# Shaping a minibinder to a LytTR-type protein

A phenylalanine on one of the target's strands lay at the heart of this site, beside a helix bearing leucine and alanine and ringed by polar and charged side chains. The target was an HTH LytTR-type domain-containing protein from Eubacteriales, possibly one domain of it, and the binder was a helical miniprotein of 63 residues.

Target sequence: MIRYIALCGRDRQENSELLHSLAPLNKRVGLEFVFFDSSRTLLDEYNRGRRFDLILLDVGEDGSGLSAAIQLHRLHPAMSLILLASSEQWAIPGYRTRACGYLVRPFSGVALQEEVWLALTHCETPDFYYSFSSEEGTVQIKHSEIYYFESDVRRITLVGESASYQFSGQISQIAQQMEPFGFARTHKSYVVNLLHVENLFRDVLTLANGCQIPCSRMHHQEVARRIRDRQPSSELWAPPRC

Starting binder: MTPEEVLEEFFILNIKRQKKNGTSKDDAEEQLRQNMKHIPEDYEENEMFKKIKKVLEEEYKDR

Structure prediction before any mutation:
């Protein structure tokens, strides 16, 4: 799948250096760049309905890029944004733009790759929430924070990174709902987030938190296929925890 | 690889992906032209552009 990145900055030498630094990532995923000399032309495209998977936006010495970031956020609240700045002075105001990252020059190619990877995976992944009703009211949890769902009759246990939750539900409906988001039914009683799978050995999945989840014979071939087909990234490119 | 060779590879990979994903030849050419305007002139724009354009012609040749 091609990811569209808007780069809003006037420095052509820096543009070349950014592309050069992202070349290793472009080999793994398709990165199509659209360049803008000014935030005004970028906003004009947004007002015409154009959208991007990620925006790299130069803040400028006077912080004028922050105003543009706020306007872009109004037009596209789920926007992924990385601010490029010459100093830390805009870091606290930049946080208020909902930016996924903030890079101070000079930054390394590795730092850029990591921030771009986080923004392309984190903002896409964290923008999706699973919602359920519990005894404490309606709860929303990011898909990336979910390890797995387990059913016991009509009761579902959601095991997350920070907490576990219980609610009434059907594991088959959860499987169907979550399958497009990188979850798989591994057993009649389990739906697992494949993002967190470290190993499938025989009939057992081992997750990043050390949990061991059964993978039934009926599901084994499809689960194994989906694990092989996910991006074979090195440990260097693993997304950080939220 | 030189910085220029890295950029050539970057654009060539993207052309191949565009072709595979059904992007028209005209749209691929226009995107390439727009991108070249935003990188330094001190690259051999004519030479790099010529090499990339040749690959674009080959990828879009009917087989």

All structures and outcomes here were model predictions, and none was checked by experiment.

At the start, the binder's first helix laid Phe10 against that phenylalanine, target Phe33, while its second helix and the following loop reached target Phe35, Ser16 and Arg12. Each new design made several swaps in the working design, the best binder so far, and was compared with it.

## Pro3Ser + Arg17Ser + Gln18Tyr + Ile39Trp

Binder Pro3 grazed target His20, Gln18 hydrogen-bonded to target Glu32, and Ile39 rested on target Ser16. Binder Arg17 hydrogen-bonded to the target's Asn26 side chain and the backbone of Asn26 and Lys27. The variant's predicted interaction lost much of its strength against the working design. No reliable binding arrangement emerged. Serine was probably too short to replace arginine's bonds, though any of the swaps could have contributed.

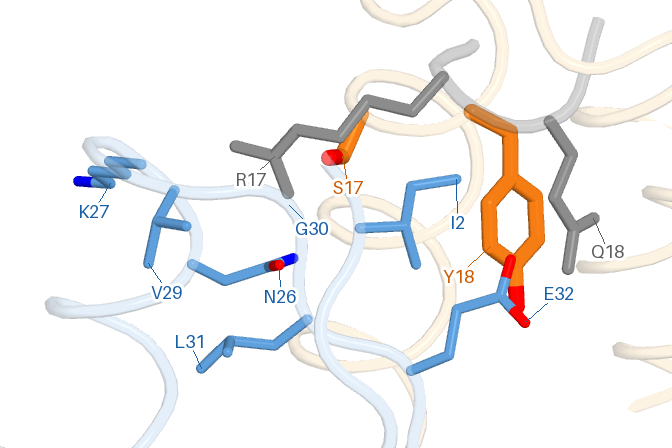
Arg17Ser and Gln18Tyr near target Asn26, Lys27 and Glu32, with old side chains gray, new ones orange and target residues blue. Throughout, dashed lines are the polar contacts of just the one model drawn; a bond that most other predictions lack is treated as absent in the text.

## Arg17Leu + Ile39Asp

Besides its hydrogen bonds, binder Arg17 lay against target Ile2 and Gly30, while Ile39 covered target Ser16. This variant was predicted to lose a great deal of affinity, and it could not be placed with confidence. Leucine's side chain cannot donate hydrogen bonds, and aspartate put a charge where a hydrocarbon had packed, so either was a plausible cause.

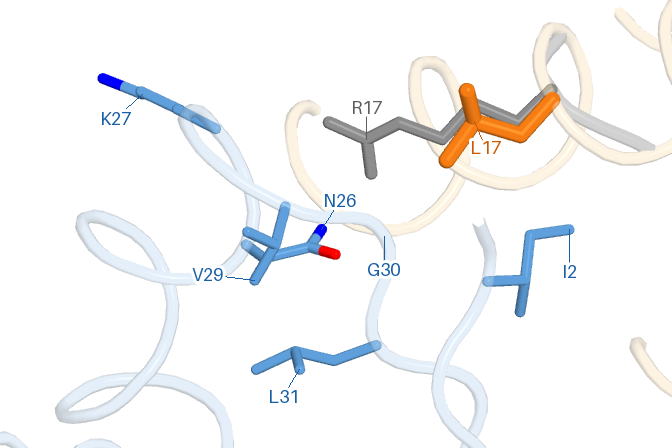
Arg17Leu beside target Ile2, Asn26, Lys27 and Gly30.

## Val6Gly + Leu13Val + Asn21Arg + His38Asp

Binder Val6, Leu13 and Asn21 met target His20, Lys27 and, faintly, Ile2. Binder His38 sat on target Phe35 and hydrogen-bonded to target Asp37. In the model, these swaps seemed highly unfavorable to binding, leaving the complex ill defined. Glycine may have loosened the first helix, and the new aspartate may have repelled target Asp37.

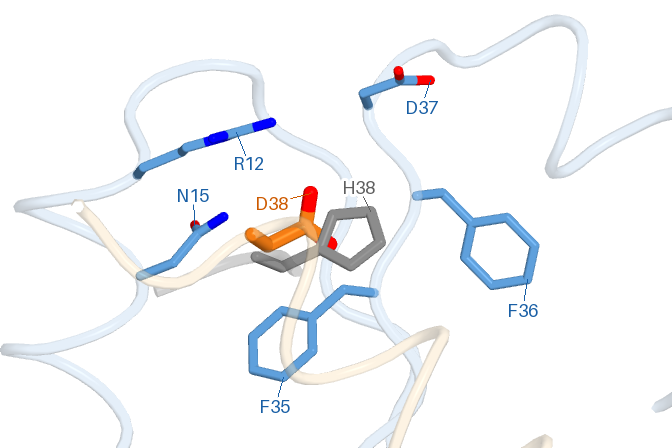
His38Asp near target Asn15, Phe35 and Asp37.

## Pro3Lys + Phe10Trp

Binder Pro3 hardly reached target His20, whereas Phe10 nestled among target Leu19, Ala23, Asn26 and Phe33. The modelled interaction gained strength, and this variant became the working design.

Binder Lys3 now leaned on target His20. Binder Trp10 kept the old contacts, added target Leu22 and Leu31, and hydrogen-bonded to the backbone of target Leu19. The larger ring probably filled the hydrophobic patch better, although its share could not be separated from the lysine's. The salt bridge from binder Glu9 to target Lys27 was lost.

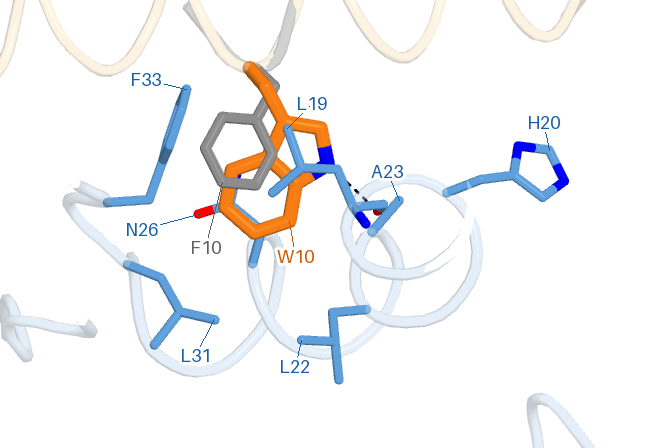
Phe10Trp among target Leu19, Leu22, Ala23, Asn26, Leu31 and Phe33.

## Leu7Met + Arg17Met + Lys20Glu + Asn21Ala

Binder Leu7 lay on target Ser16 and Leu19, Arg17 bonded to target Asn26 and the Leu31 backbone, and Asn21 bonded to target Tyr4. Binder Lys20 had no lasting partner. The variant was expected to lose affinity heavily, and no dependable complex was found. Methionine offered much of arginine's length without its hydrogen-bond donors, suggesting that reach alone was insufficient, though the other swaps clouded the comparison.

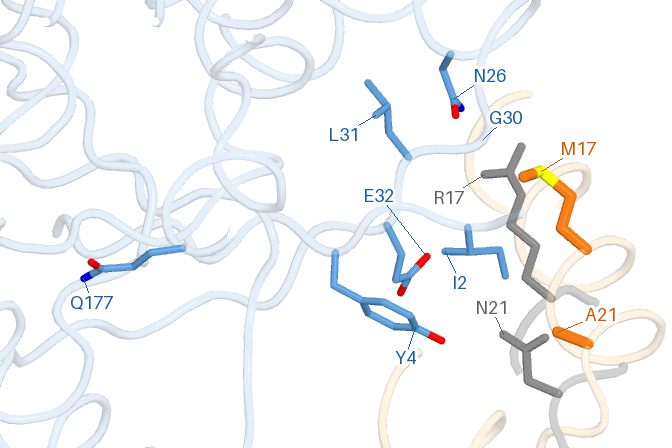
Arg17Met and Asn21Ala near target Tyr4, Asn26 and Leu31.

## Asn21Glu + Pro40Met

Binder Asn21 hydrogen-bonded to target Tyr4, and Pro40, in the loop, had begun against target Arg12, Gln13 and Ser16. The pair seemed favorable to predicted binding and was carried forward.

Binder Glu21 only brushed target Ile2, and Met40 only brushed target Arg12, so their own contacts did not explain the gain. The binder shifted, however: Lys3 hydrogen-bonded to target Ser16, and Glu9 recovered its bridge to target Lys27, while Trp10 lost its hydrogen bond. The benefit may have come from this reseating.

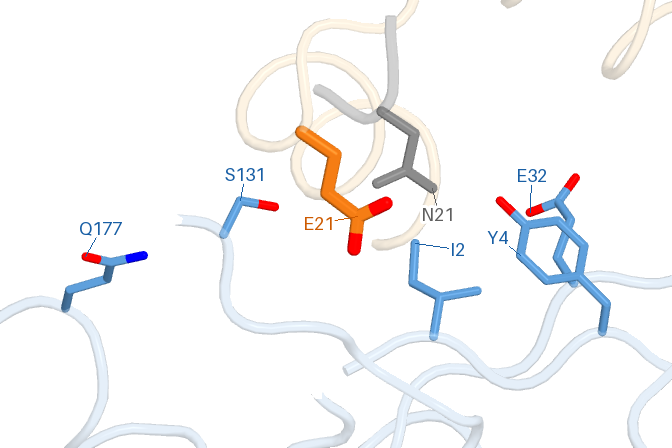
Asn21Glu near target Ile2, Tyr4 and Glu32.

## Glu9Gln + Arg17Gln + Glu21Leu + Ile39Tyr

Binder Glu9 paired with target Lys27, Arg17 bonded to target Asn26 and Lys27, Glu21 skimmed target Ile2, and Ile39 lay on target Asn15 and Ser16. The computed interaction weakened sharply, with no convincing placement. The glutamines removed the charges on either side of target Lys27's stretch of helix, and tyrosine may have crowded position 39.

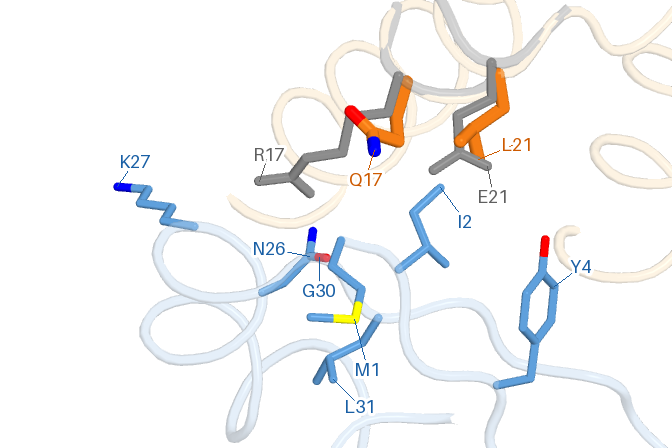
Arg17Gln and Glu21Leu near target Ile2, Asn26 and Lys27.

## Gln31Arg + Asn35Thr

Binder Gln31 scarcely met target Glu32, while Asn35 bonded to the backbone of target Phe33 and rested on target Phe35. The variant was predicted to keep about the same affinity, so the working design stayed. Binder Arg31 hydrogen-bonded to target Tyr4 and lay along target Glu32, whereas Thr35 kept the packing but lost the backbone bond. Gain and loss may have cancelled.

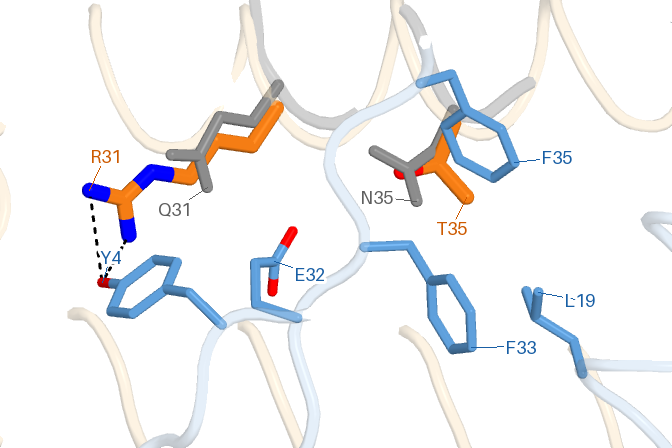
Gln31Arg and Asn35Thr near target Tyr4, Glu32, Phe33 and Phe35.

## His38Arg + Met40Asn

Binder His38 packed against target Phe35 and bonded to target Asp37, and Met40 was at the fringe of target Arg12. These swaps seemed very unfavorable to modelled binding. Binder Arg38 lost the bond to target Asp37 and brought its positive charge close to target Arg12, while Asn40 remained peripheral. Repulsion between the arginines was a likely cause.

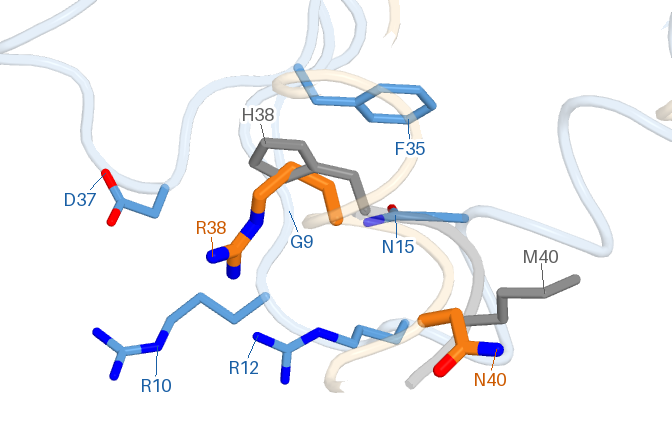
His38Arg and Met40Asn near target Arg12, Phe35 and Asp37.

## Leu7Phe + Glu21Asp

Binder Leu7 lay against target Leu19 and His20, and Glu21 just reached target Ile2. The predicted interaction lost strength against the working design. Binder Phe7 extended to target Ser16 and Asp21 stayed marginal, but binder Lys3 stopped packing on target Glu17, and Phe11 left target Leu19. The bulkier ring may have displaced its neighbors.

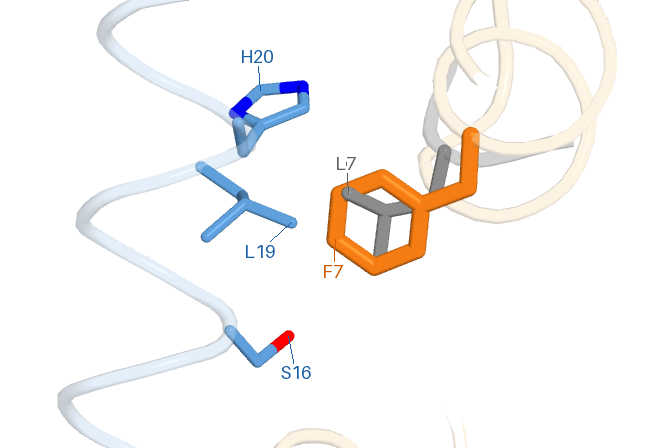
Leu7Phe against target Ser16, Leu19 and His20.

## Lys3Leu + Val6Tyr + Leu13Arg + Ile39Ser

Binder Lys3 bonded to target Ser16 and formed a salt bridge with target Glu17. Binder Val6 touched target His20, Leu13 grazed target Lys27, and Ile39 covered target Asn15 and Ser16. The variant's expected affinity fell steeply, and its position became uncertain. Leucine could not keep the salt bridge, and arginine at 13 may have repelled target Lys27, but neither effect was isolated.

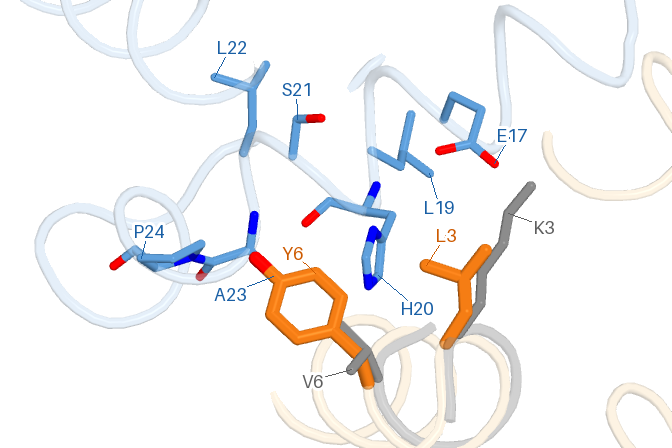
Lys3Leu and Val6Tyr near target Glu17, His20 and Ala23.

## Trp10Ile + Arg17His

Binder Trp10 spanned the patch around target Phe33, and Arg17 held target Asn26 and Lys27. In the prediction, the pair seemed strongly unfavorable to binding. Binder Ile10 no longer reached target Leu22, Asn26 or Leu31, and His17 turned to target Ile2 and Glu32. Binder Asn14 also lost its bonds to target Asn26 and Leu31. The shorter side chains apparently undid both the central packing and the polar network beside it.

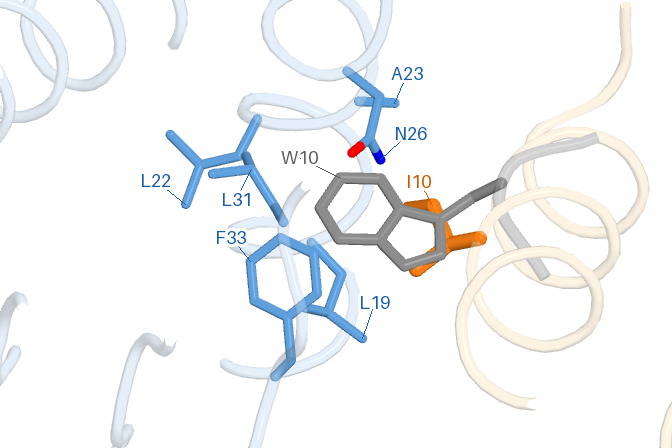
Trp10Ile among target Leu19, Leu22, Ala23, Leu31 and Phe33.

## Asn35Thr + Ile39His

Binder Asn35 bonded to the backbone of target Phe33, and Ile39 packed against target Asn15 and Ser16. The modelled interaction was far weaker than the working design's. Binder Thr35 again lost the backbone bond, while His39 hydrogen-bonded to target Ser16, which binder Lys3 no longer touched. Because Thr35 had been tolerated alongside Arg31, histidine was the likelier culprit, perhaps by competing for that serine.

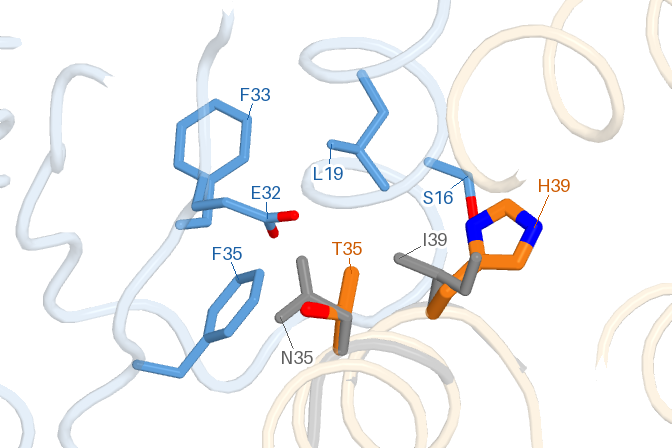
Asn35Thr and Ile39His near target Ser16, Phe33 and Phe35.

## Leu7Tyr + Phe11His + Arg17Tyr + Met40Tyr

Binder Leu7 and Phe11 shared target Leu19, Arg17 bonded to target Asn26 and Lys27, and Met40 lightly touched target Arg12. A large loss of affinity was predicted, and no trustworthy arrangement remained. Polar rings probably suited target Leu19 poorly, and tyrosine was unlikely to reproduce arginine's bonding.

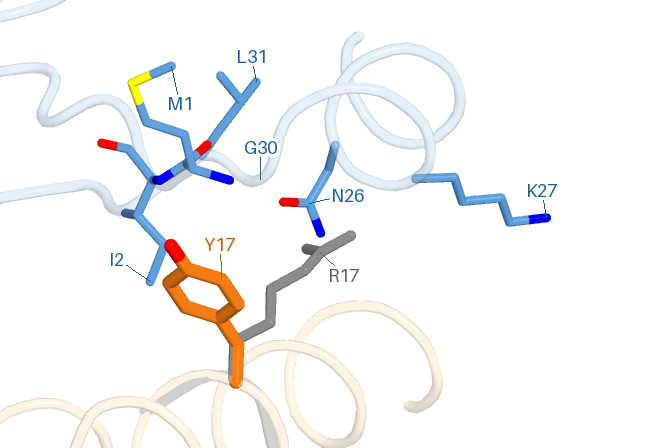
Arg17Tyr near target Ile2, Asn26, Lys27 and Gly30.

## Lys3Trp + Glu41Leu

Binder Lys3 and Glu41 formed salt bridges with target Glu17 and Arg12, respectively. The swaps seemed unfavorable to computed binding. Binder Trp3 still lay on target Glu17 and His20, and Leu41 on target Arg12, but both bridges were gone. These edges of the site appeared to prefer complementary charge to hydrophobic contact alone.

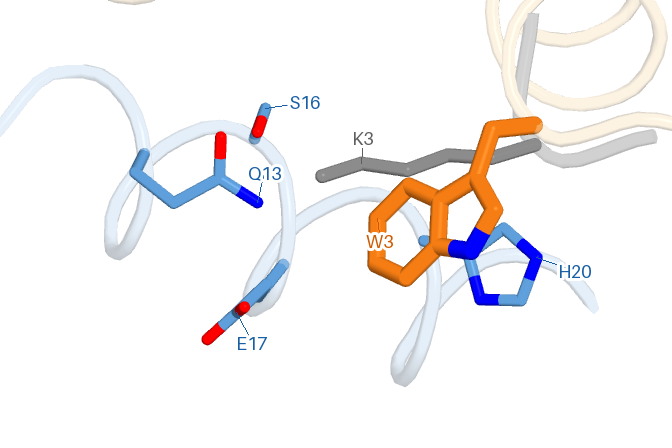
Lys3Trp near target Ser16, Glu17 and His20.

## Asp27Glu + Gln31Arg + Lys37Glu + Ile52Ser

Binder Gln31 made only glancing contact with target Glu32, and Lys37 bonded through its backbone to target Arg12. Binder Asp27 and Ile52 had no steady target partners. The predicted interaction gained strength, and this variant became the working design.

Binder Arg31 now formed a salt bridge with target Glu32, Glu37 kept the backbone bond, and Gln34 engaged target Phe35. Binder Glu27 and Ser52 remained off the interface. Better charge matching near target Glu32 and Arg12 plausibly helped, but Arg31 had brought no net gain alongside Thr35, and no swap could take sole credit.

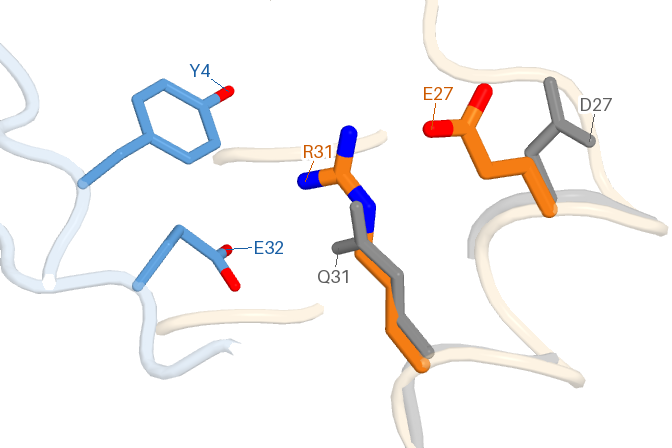
Gln31Arg and Asp27Glu with target Tyr4 and Glu32.

## Gln18Arg + Ile39Thr

Binder Gln18 hydrogen-bonded to target Glu32, and Ile39 rested on target Asn15 and Ser16. The variant was expected to roughly keep the working design's affinity and was not adopted. Binder Arg18 formed a salt bridge with target Glu32, perhaps adding little because binder Arg31 already paired with it. Binder Thr39, branched like isoleucine, preserved the packing and reached target Phe35.

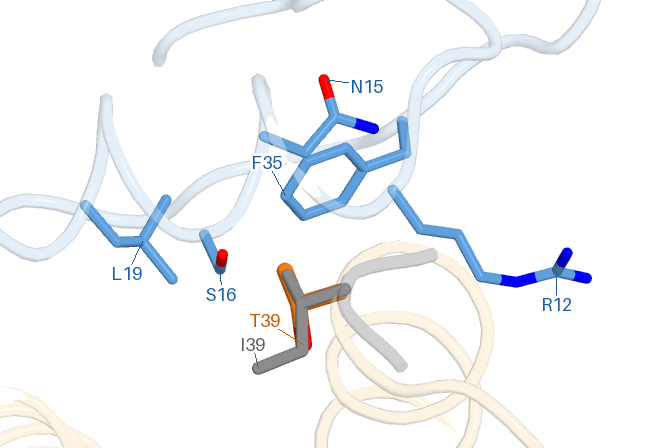
Ile39Thr near target Asn15, Ser16 and Phe35.

## The best design and what the target wanted

The best design carried Pro3Lys + Phe10Trp + Asn21Glu + Asp27Glu + Gln31Arg + Lys37Glu + Pro40Met + Ile52Ser. It was predicted to bind far better than the start, with a confidently modelled interface.

Final binder: MTKEEVLEEWFILNIKRQKKEGTSKDEAEERLRQNMEHIMEDYEENEMFKKSKKVLEEEYKDR

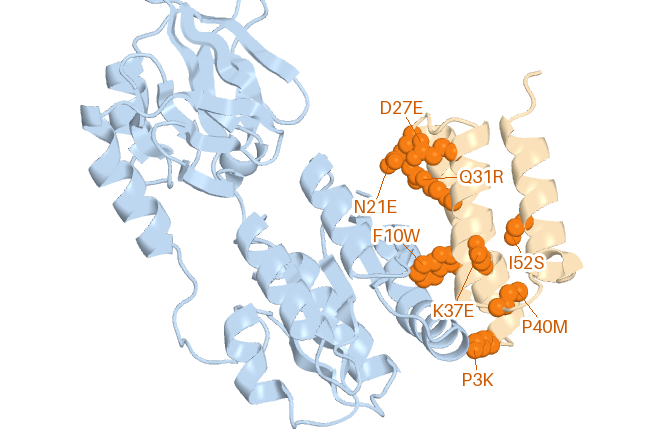
The final complex, with the target pale blue, the binder pale orange and side chains that differ from the start as orange spheres.

The predictions favored a large aromatic at binder position 10, with tryptophan covering the patch from target Leu19 to Phe33. Beside it, binder Asn14 and Arg17 supplied hydrogen bonds to target Asn26 and the nearby backbone. Every design that replaced Arg17 fared far worse, although each also carried other swaps.

Around this center, the predictions favored matched charges: binder Lys3 with target Glu17, Glu9 with target Lys27, Arg31 with target Glu32, and Glu41 with target Arg12. They also favored leucine at binder position 7, histidine at 38, and a compact, branched side chain such as isoleucine or threonine at 39.

As far as combined swaps could show, the things to avoid were shrinking position 10, giving up Arg17, putting rings at 7 or 39, placing either arginine or aspartate at 38, and trading the outer salt bridges for hydrophobic contact.